# Fitting a helical minibinder to a bacterial cupin

The target is a bacterial cupin type-2 domain-containing protein, and the sequence here may cover just one domain of it. The binding site combines a short stretch of strand, neighboring loops and a small helical segment.

Target sequence: MPQYFIDPKTLPSKEIAPGTQIRVAYGDKIMLSFVEIQPGSLVPMHSHPHEQGGVCLEGSFEFTIGGETRIVRKGEGWMIPGGVVHSARGLDGEAYVLDIFYPHREEYK

The starting minibinder, 71 residues long: GREVRRALAELRRLVRELERKIRRKGKVPRPVRRYAAFARRQLRKADEEGGADLAFVRFFIQQARSVIRMA

Folding the sequences together gives this model.
């Protein structure tokens, strides 16, 4: 039976960089990635063909996108076109983030 | 398969390069040192499991290259 509702606590956790863990759910086209960013964690500069949108759910973190760096806080979001380089860095507290990818990312599955 | 083994070999080569660079410099940013340890753990896990997810290994290769540039 299809499952419409998502509780991230029931999803497997994967560490994609030291101190950053993801839990993912995806349909035919899009992926939701629930991200925990620990203090001082770095997701190194990278790019991918997937379009990535998102919102900071709790806390704050430093986000570098296309050479521009911002501190992103609860309630603020981003939209990253495919191919644009980006990195994320944890600050002094934990951050909780929702990323949305289209198409869904194979490497996160 | 063959693609996963080639990717793991490349990741291993990059991790060795990173480790050598850290030893040579002595002082590197903390995220660099953390990443080297993390990547070594991922290689160890792949050895214990007899393989790894190819797409995930390719993602780590991209990360490792970025971290080497930071070192």
């Amino acid at each position: 039976m299809p499952q419409y509702f998502i509780d991230p606590k029931t999803l497997p956790s994967k560490e994609i960089a030291p101190g950053t863990q993801i839990r993912v759910a995806y349909g035919d086209k899009i992926m939701l990635s629930f991200v925990e960013i620990q203090p001082g964690s770095l997701v190194p500069m990278h790019s991918h063909p997937h379009e990535q949108g998102g919102v900071c759910l709790e806390g704050s973190f430093e986000f570098t996108i296309g050479g521009e760096t911002r501190i992103v806080r609860k309630g603020e979001g981003w939209m990253i076109p495919g191919g644009v380089v980006h990195s994320a860095r944890g600050l002094d507290g934990e951050a909780y983030v929702l990323d949305i990818f289209y198409p869904h990312r194979e490497e996160y599955k | 398969g063959r693609e996963v083994r080639r990717a793991l070999a490349e990741l291993r080569r990059l991790v060795r390069e990173l480790e050598r660079k850290i030893r040579r410099k002595g002082k590197v940013p903390r995220p660099v040192r953390r990443y080297a340890a993390f990547a070594r753990r991922q290689l160890r896990k792949a050895d214990e499991e007899g393989g790894a997810d190819l797409a995930f290994v390719r993602f780590f290769i991209q990360q490792a290259r970025s971290v080497i540039r930071m070192a």

On the target, the strand runs from Lys14 to Ala17 and leads into a loop at Pro18. Another loop presents Gly40, Leu42 and Pro44 through Ser47, while Glu106 to Tyr108 are helical. The binder meets this surface with its second and third helices.

Each design below is a mutation of the baseline, meaning the best design so far, and is compared with it. All structures are computer models, and every effect on binding is predicted by scoring them, with nothing measured.

## Along the strand and the prolines

Phe38→Trp, in the binder's second helix, is expected to enhance affinity. Phenylalanine lies against the target's Glu15, Ile16, Ala17 and Pro18. Tryptophan covers the same stretch and adds a hydrogen bond to Glu15. Its ring NH offers a donor that phenylalanine lacks, which probably accounts for the gain. Trp38 joins the baseline.

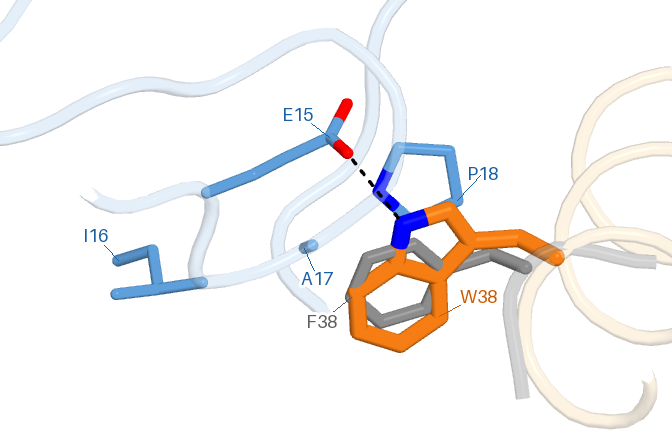
Phe38→Trp, with the old side chain in gray, the new one in orange, and the target's Glu15, Ile16, Ala17 and Pro18 in blue. Only one of the repeated predictions is pictured each time, with dashes for its possible hydrogen bonds; the description keeps to bonds found in a majority of the models.

One turn back along the same helix, Tyr35→Phe ranks about level with the baseline. Either ring rests against the target's Pro18 and Pro44, a common pairing because proline stacks well on aromatic faces. The tyrosine hydroxyl seems to contribute little, and the binder keeps Tyr35.

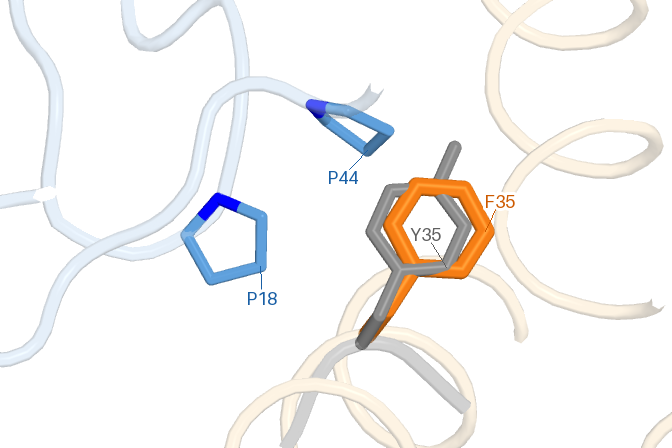
Tyr35→Phe beside the target's Pro18 and Pro44.

Val67→Trp, in the third helix, ranks far worse. Valine touches the target's Pro44, and tryptophan reaches Leu42 as well. Although the binder's Ser66 also picks up Pro44, its Pro31, Tyr35 and Phe59 lose their respective contacts with the target's Leu42, Pro44 and His46. The bulky ring appears to unsettle the surrounding fit, so Val67 stays.

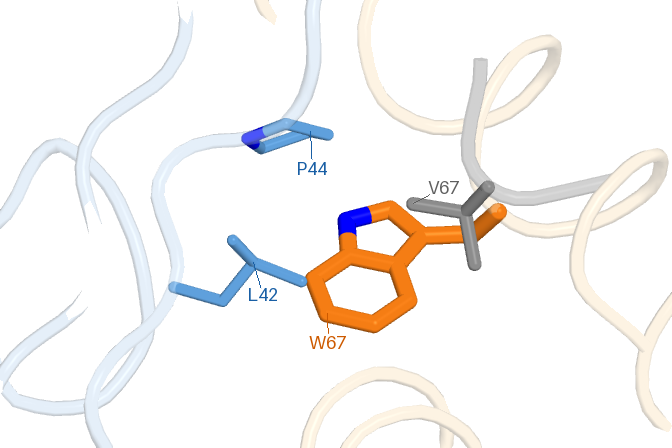
Val67→Trp with the target's Leu42 and Pro44.

## Around the target's His46 and back to the strand

The third-helix mutation Phe59→Thr leaves predicted affinity about unchanged. Phenylalanine spans the target's His46, Glu107 and Tyr108, whereas threonine reaches only His46.

Elsewhere, the binder's Asp53 and Phe56 gain contacts with the target's Glu107 and Tyr108, respectively, and its Gln62 adds a hydrogen bond to the target's Ser47. Meanwhile, the binder's Arg34, Gln63 and Ser66 lose hydrogen bonds to the target backbone. These gains and losses may cancel out. The baseline retains Phe59.

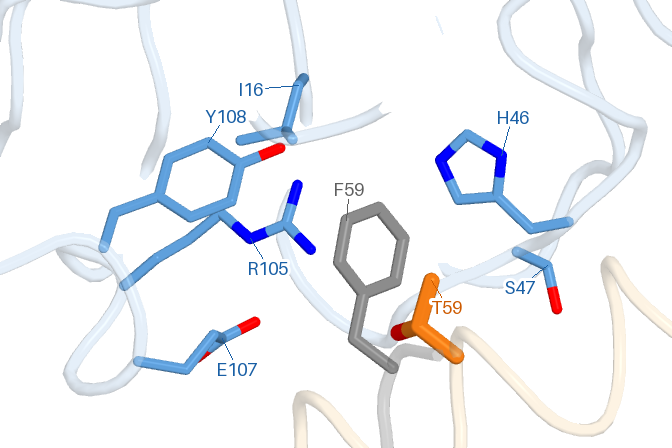
Phe59→Thr amid target residues including His46, Glu107 and Tyr108.

With Phe59→Met, the design is expected to be a weaker binder. Methionine gives up the ring's partners and settles against the target's Ile16. The binder's Phe60 also packs against Ile16, while its Phe56 loses the target's Glu107. The added contact at the strand apparently fails to make up for these losses, and the mutation is dropped.

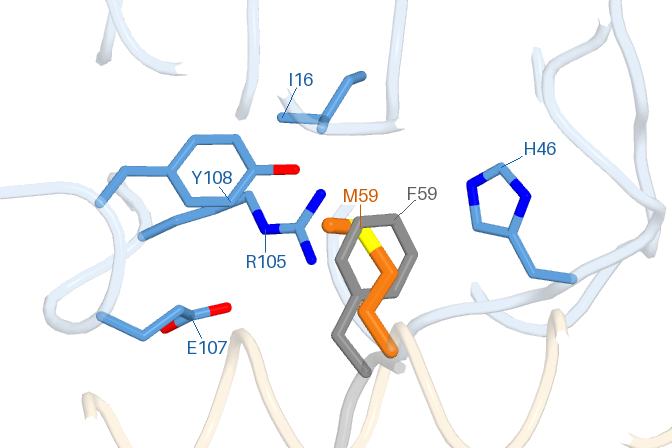
Phe59→Met near the target's Ile16, His46, Glu107 and Tyr108.

A turn further along the third helix, Gln62→Phe is far inferior by the score. Glutamine lies against the target's His46 and hydrogen-bonds to the backbone of Ser47. Phenylalanine touches both residues but cannot form that bond. Covering a polar backbone group without giving it a partner is a plausible cost, and Gln62 remains.

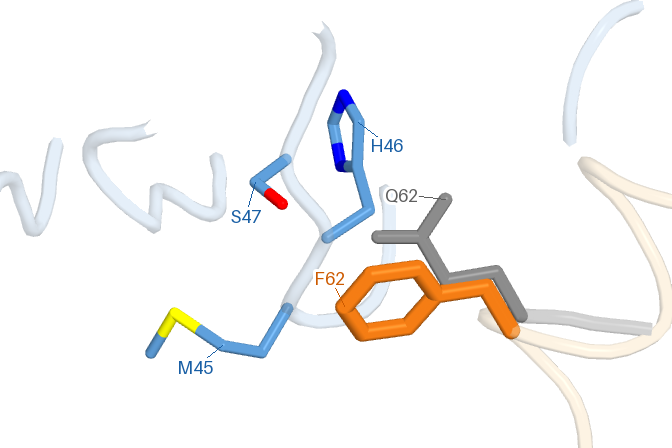
Gln62→Phe alongside the target's Met45, His46 and Ser47.

Phe59→His ranks worse than the baseline. Histidine forms a hydrogen bond to the backbone of the target's Ile16, but the packing against His46, Glu107 and Tyr108 disappears. A new hydrogen bond, it seems, need not repay the contacts surrendered for it. Phe59 is kept.

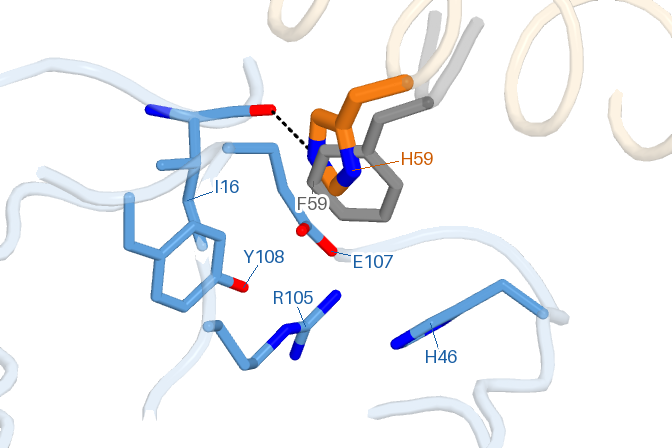
Phe59→His with the target's Ile16, His46, Glu107 and Tyr108.

Back on the second helix, Trp38→Tyr is expected to reduce affinity. Tyrosine still covers the target's Glu15, Ala17 and Pro18, but it loses Ile16, and its hydrogen bond goes to the backbone of Glu15 instead of the side chain. Tryptophan's broader ring seems better able to combine the polar contact with nonpolar coverage, so it stays.

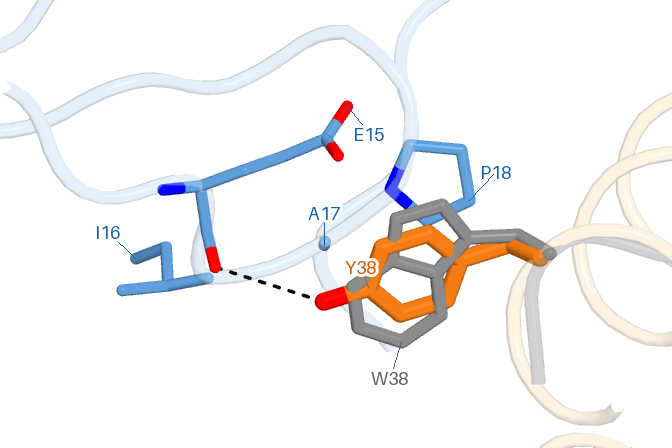
Trp38→Tyr against the target's Glu15 through Pro18.

Gln62→Val, on the third helix, is inferior by the score. The short, branched side chain only grazes the target's His46 and loses the bond to the Ser47 backbone. Nearby, the binder's Phe59 trades the target's His46 for Ile16, and its Ser66 stops packing against the target's Met45. As with phenylalanine here, the missing polar contact is a likely contributor. Valine is not carried forward.

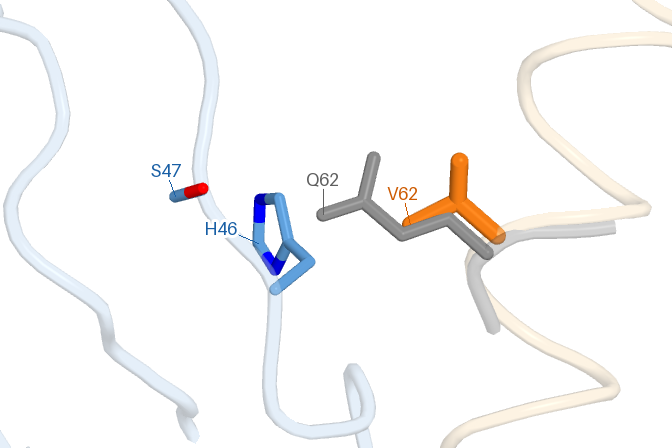
Gln62→Val next to the target's His46 and Ser47.

Phe59→Val is predicted to weaken binding. Valine keeps the target's His46 but lets go of Glu107 and Tyr108. The binder's Phe56 takes up the Tyr108 contact, while its Gln63 loses the bond to the target's Ile16 backbone. Size alone cannot be the reason, since threonine is similarly small, loses these same contacts and holds level. The additional contacts elsewhere in the threonine design may be the difference. Phe59 again stays.

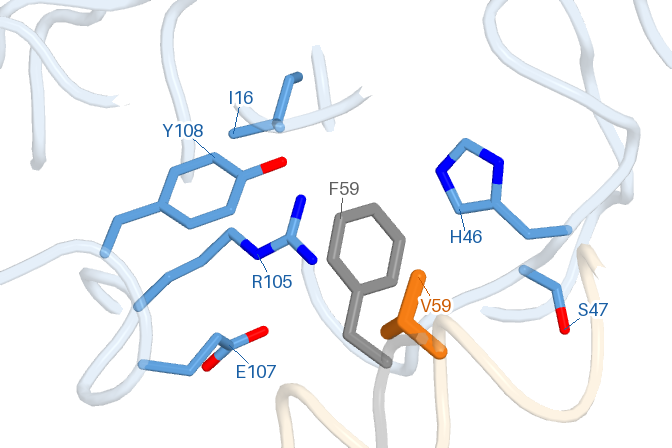
Phe59→Val among target residues including Ile16, His46, Glu107 and Tyr108.

## The middle of the binder's third helix

Phe60→Leu ranks better and becomes part of the baseline. Both side chains only brush the target's Ile16. Around them, the binder's Phe59 exchanges the target's His46 for Ile16, and its Phe56 and Ser66 lose packing against the target's Glu107 and Met45, respectively. These contacts do not explain the improvement.

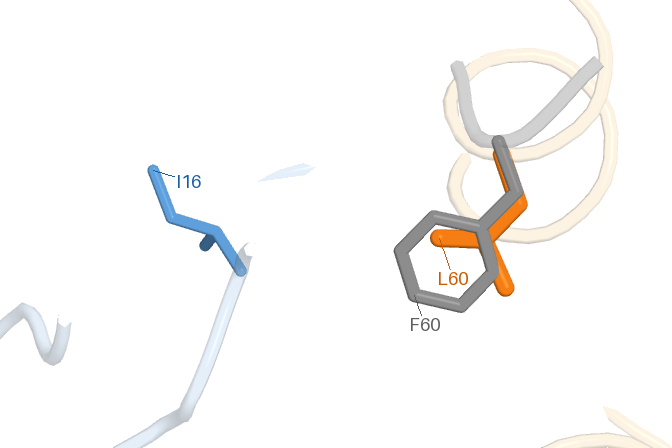
Phe60→Leu near the target's Ile16.

Gln63→Ile is expected to lower affinity. Glutamine hydrogen-bonds to the backbone of the target's Ile16 while touching Pro44, linking strand and loop. Isoleucine keeps Pro44 and adds His46, but its side chain cannot hydrogen-bond. The binder's Phe59 also regains the target's His46 while losing Ile16 and Tyr108. Nonpolar packing looks like a poor substitute for the backbone bond, and Gln63 is retained.

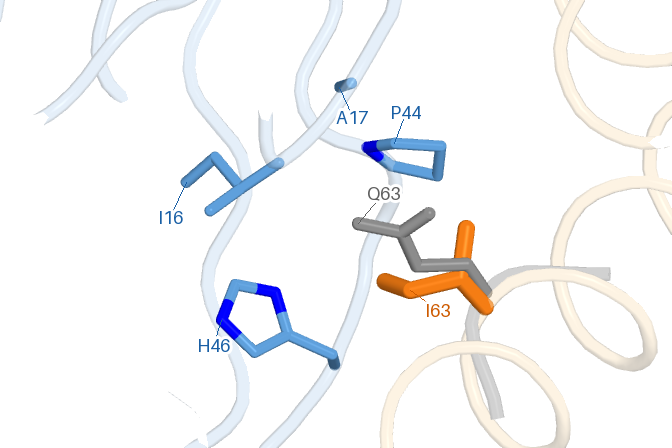
Gln63→Ile with the target's Ile16, Ala17, Pro44 and His46.

Gln62→Arg makes little difference to the ranking. Arginine leaves the target's His46 and Ser47 and forms a salt bridge with Glu107, while the binder's Arg34 gains packing against the target's Pro18. Unlike phenylalanine or valine, arginine replaces the lost polar interaction with another, which may be why it breaks even. The baseline keeps Gln62.

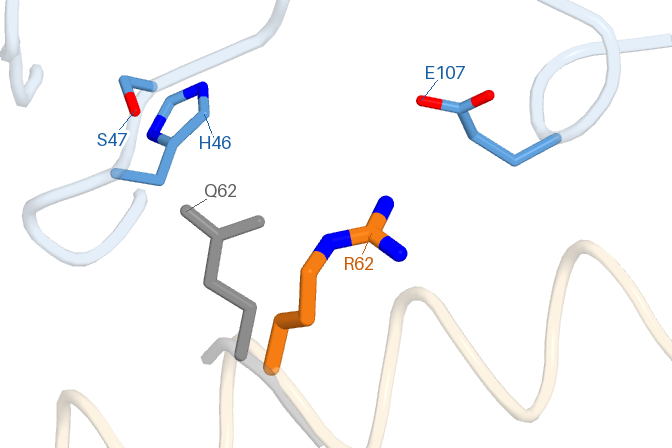
Gln62→Arg beside the target's His46, Ser47 and Glu107.

## Where the second helix meets the target's Pro18

Tyr35→Lys is expected to give a much weaker binder. Tyrosine sits against the target's Pro18 and Pro44, but the lysine design cannot be placed reliably, so its contacts are uncertain. A flexible, charged chain is presumably a poor replacement for a flat ring against prolines. The mutation is set aside.

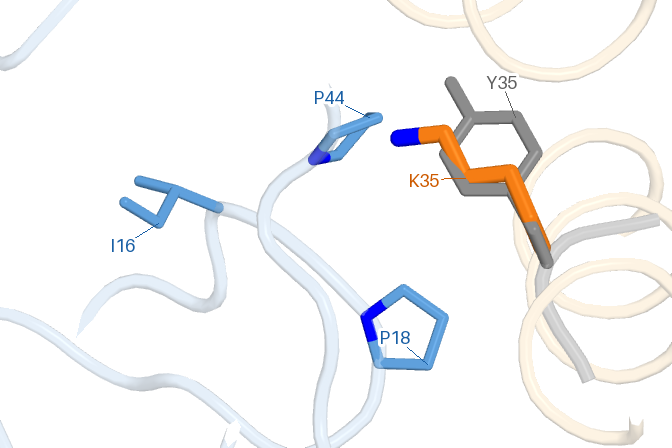
Tyr35→Lys with the target's Ile16, Pro18 and Pro44.

Tyr35→Trp is superior by the score. Like tyrosine, tryptophan contacts the target's Pro18 and Pro44, and its larger face may cover them more fully. The binder's Phe59 also shifts from the target's Ile16 back to His46, and its Ser66 again packs against the target's Met45. Trp35 is carried forward.

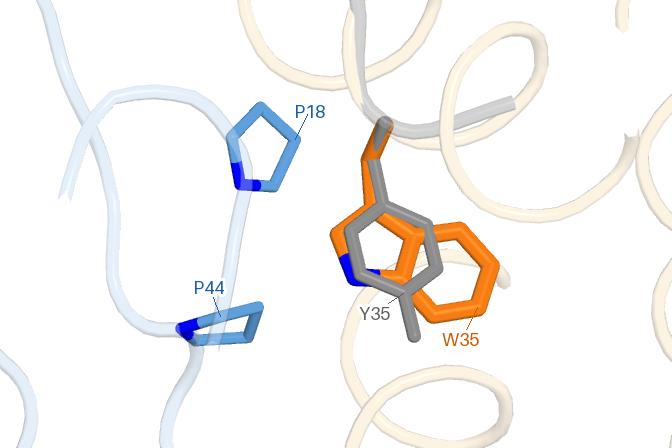
Tyr35→Trp against the target's Pro18 and Pro44.

Next door, Arg34→Ile ranks about the same as the baseline. Isoleucine preserves the contact with the target's Pro18 but drops arginine's hydrogen bond to the Gly40 backbone. That suggests the bond adds little, or that nonpolar packing offsets its loss. Arg34 remains.

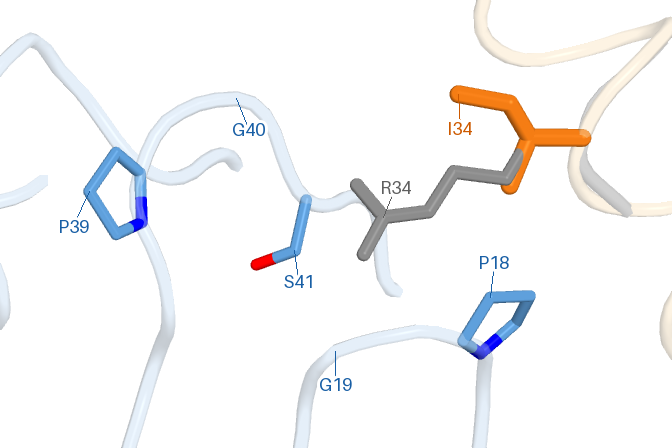
Arg34→Ile near the target's Pro18, Gly19 and Pro39 through Ser41.

## The whole interface

The best design overall carries Tyr35→Trp + Phe38→Trp + Phe60→Leu. It ranks far better than the start, and its interface is predicted with confidence.

Final sequence: GREVRRALAELRRLVRELERKIRRKGKVPRPVRRWAAWARRQLRKADEEGGADLAFVRFLIQQARSVIRMA

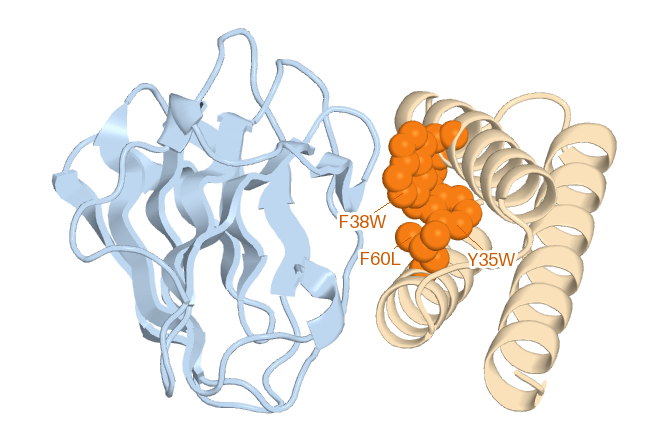
The final complex, with the target in pale blue, the binder in pale orange, and the binder's Trp35, Trp38 and Leu60 as orange spheres.

On the binder's second helix, the predictions favor broad aromatic side chains. Tryptophan at 35 covers the target's Pro18 and Pro44, and tryptophan at 38 lies along the strand and hydrogen-bonds to the target's Glu15. Position 34 is more tolerant, accepting arginine or isoleucine.

On the third helix, they favor polar side chains with partners to meet: glutamine at 63 for the target's Ile16 backbone, and at 62 either glutamine for its Ser47 backbone or arginine for its Glu107. Phenylalanine at 59 spans the target's His46, Glu107 and Tyr108, and only threonine matches it among the alternatives tried. Leucine is preferred to phenylalanine at 60, and compact valine suits 67.

The predictions argue against lysine at 35, tyrosine at 38, tryptophan's bulk at 67, and nonpolar replacements at 62 or 63 that give up hydrogen bonds to the target's backbone.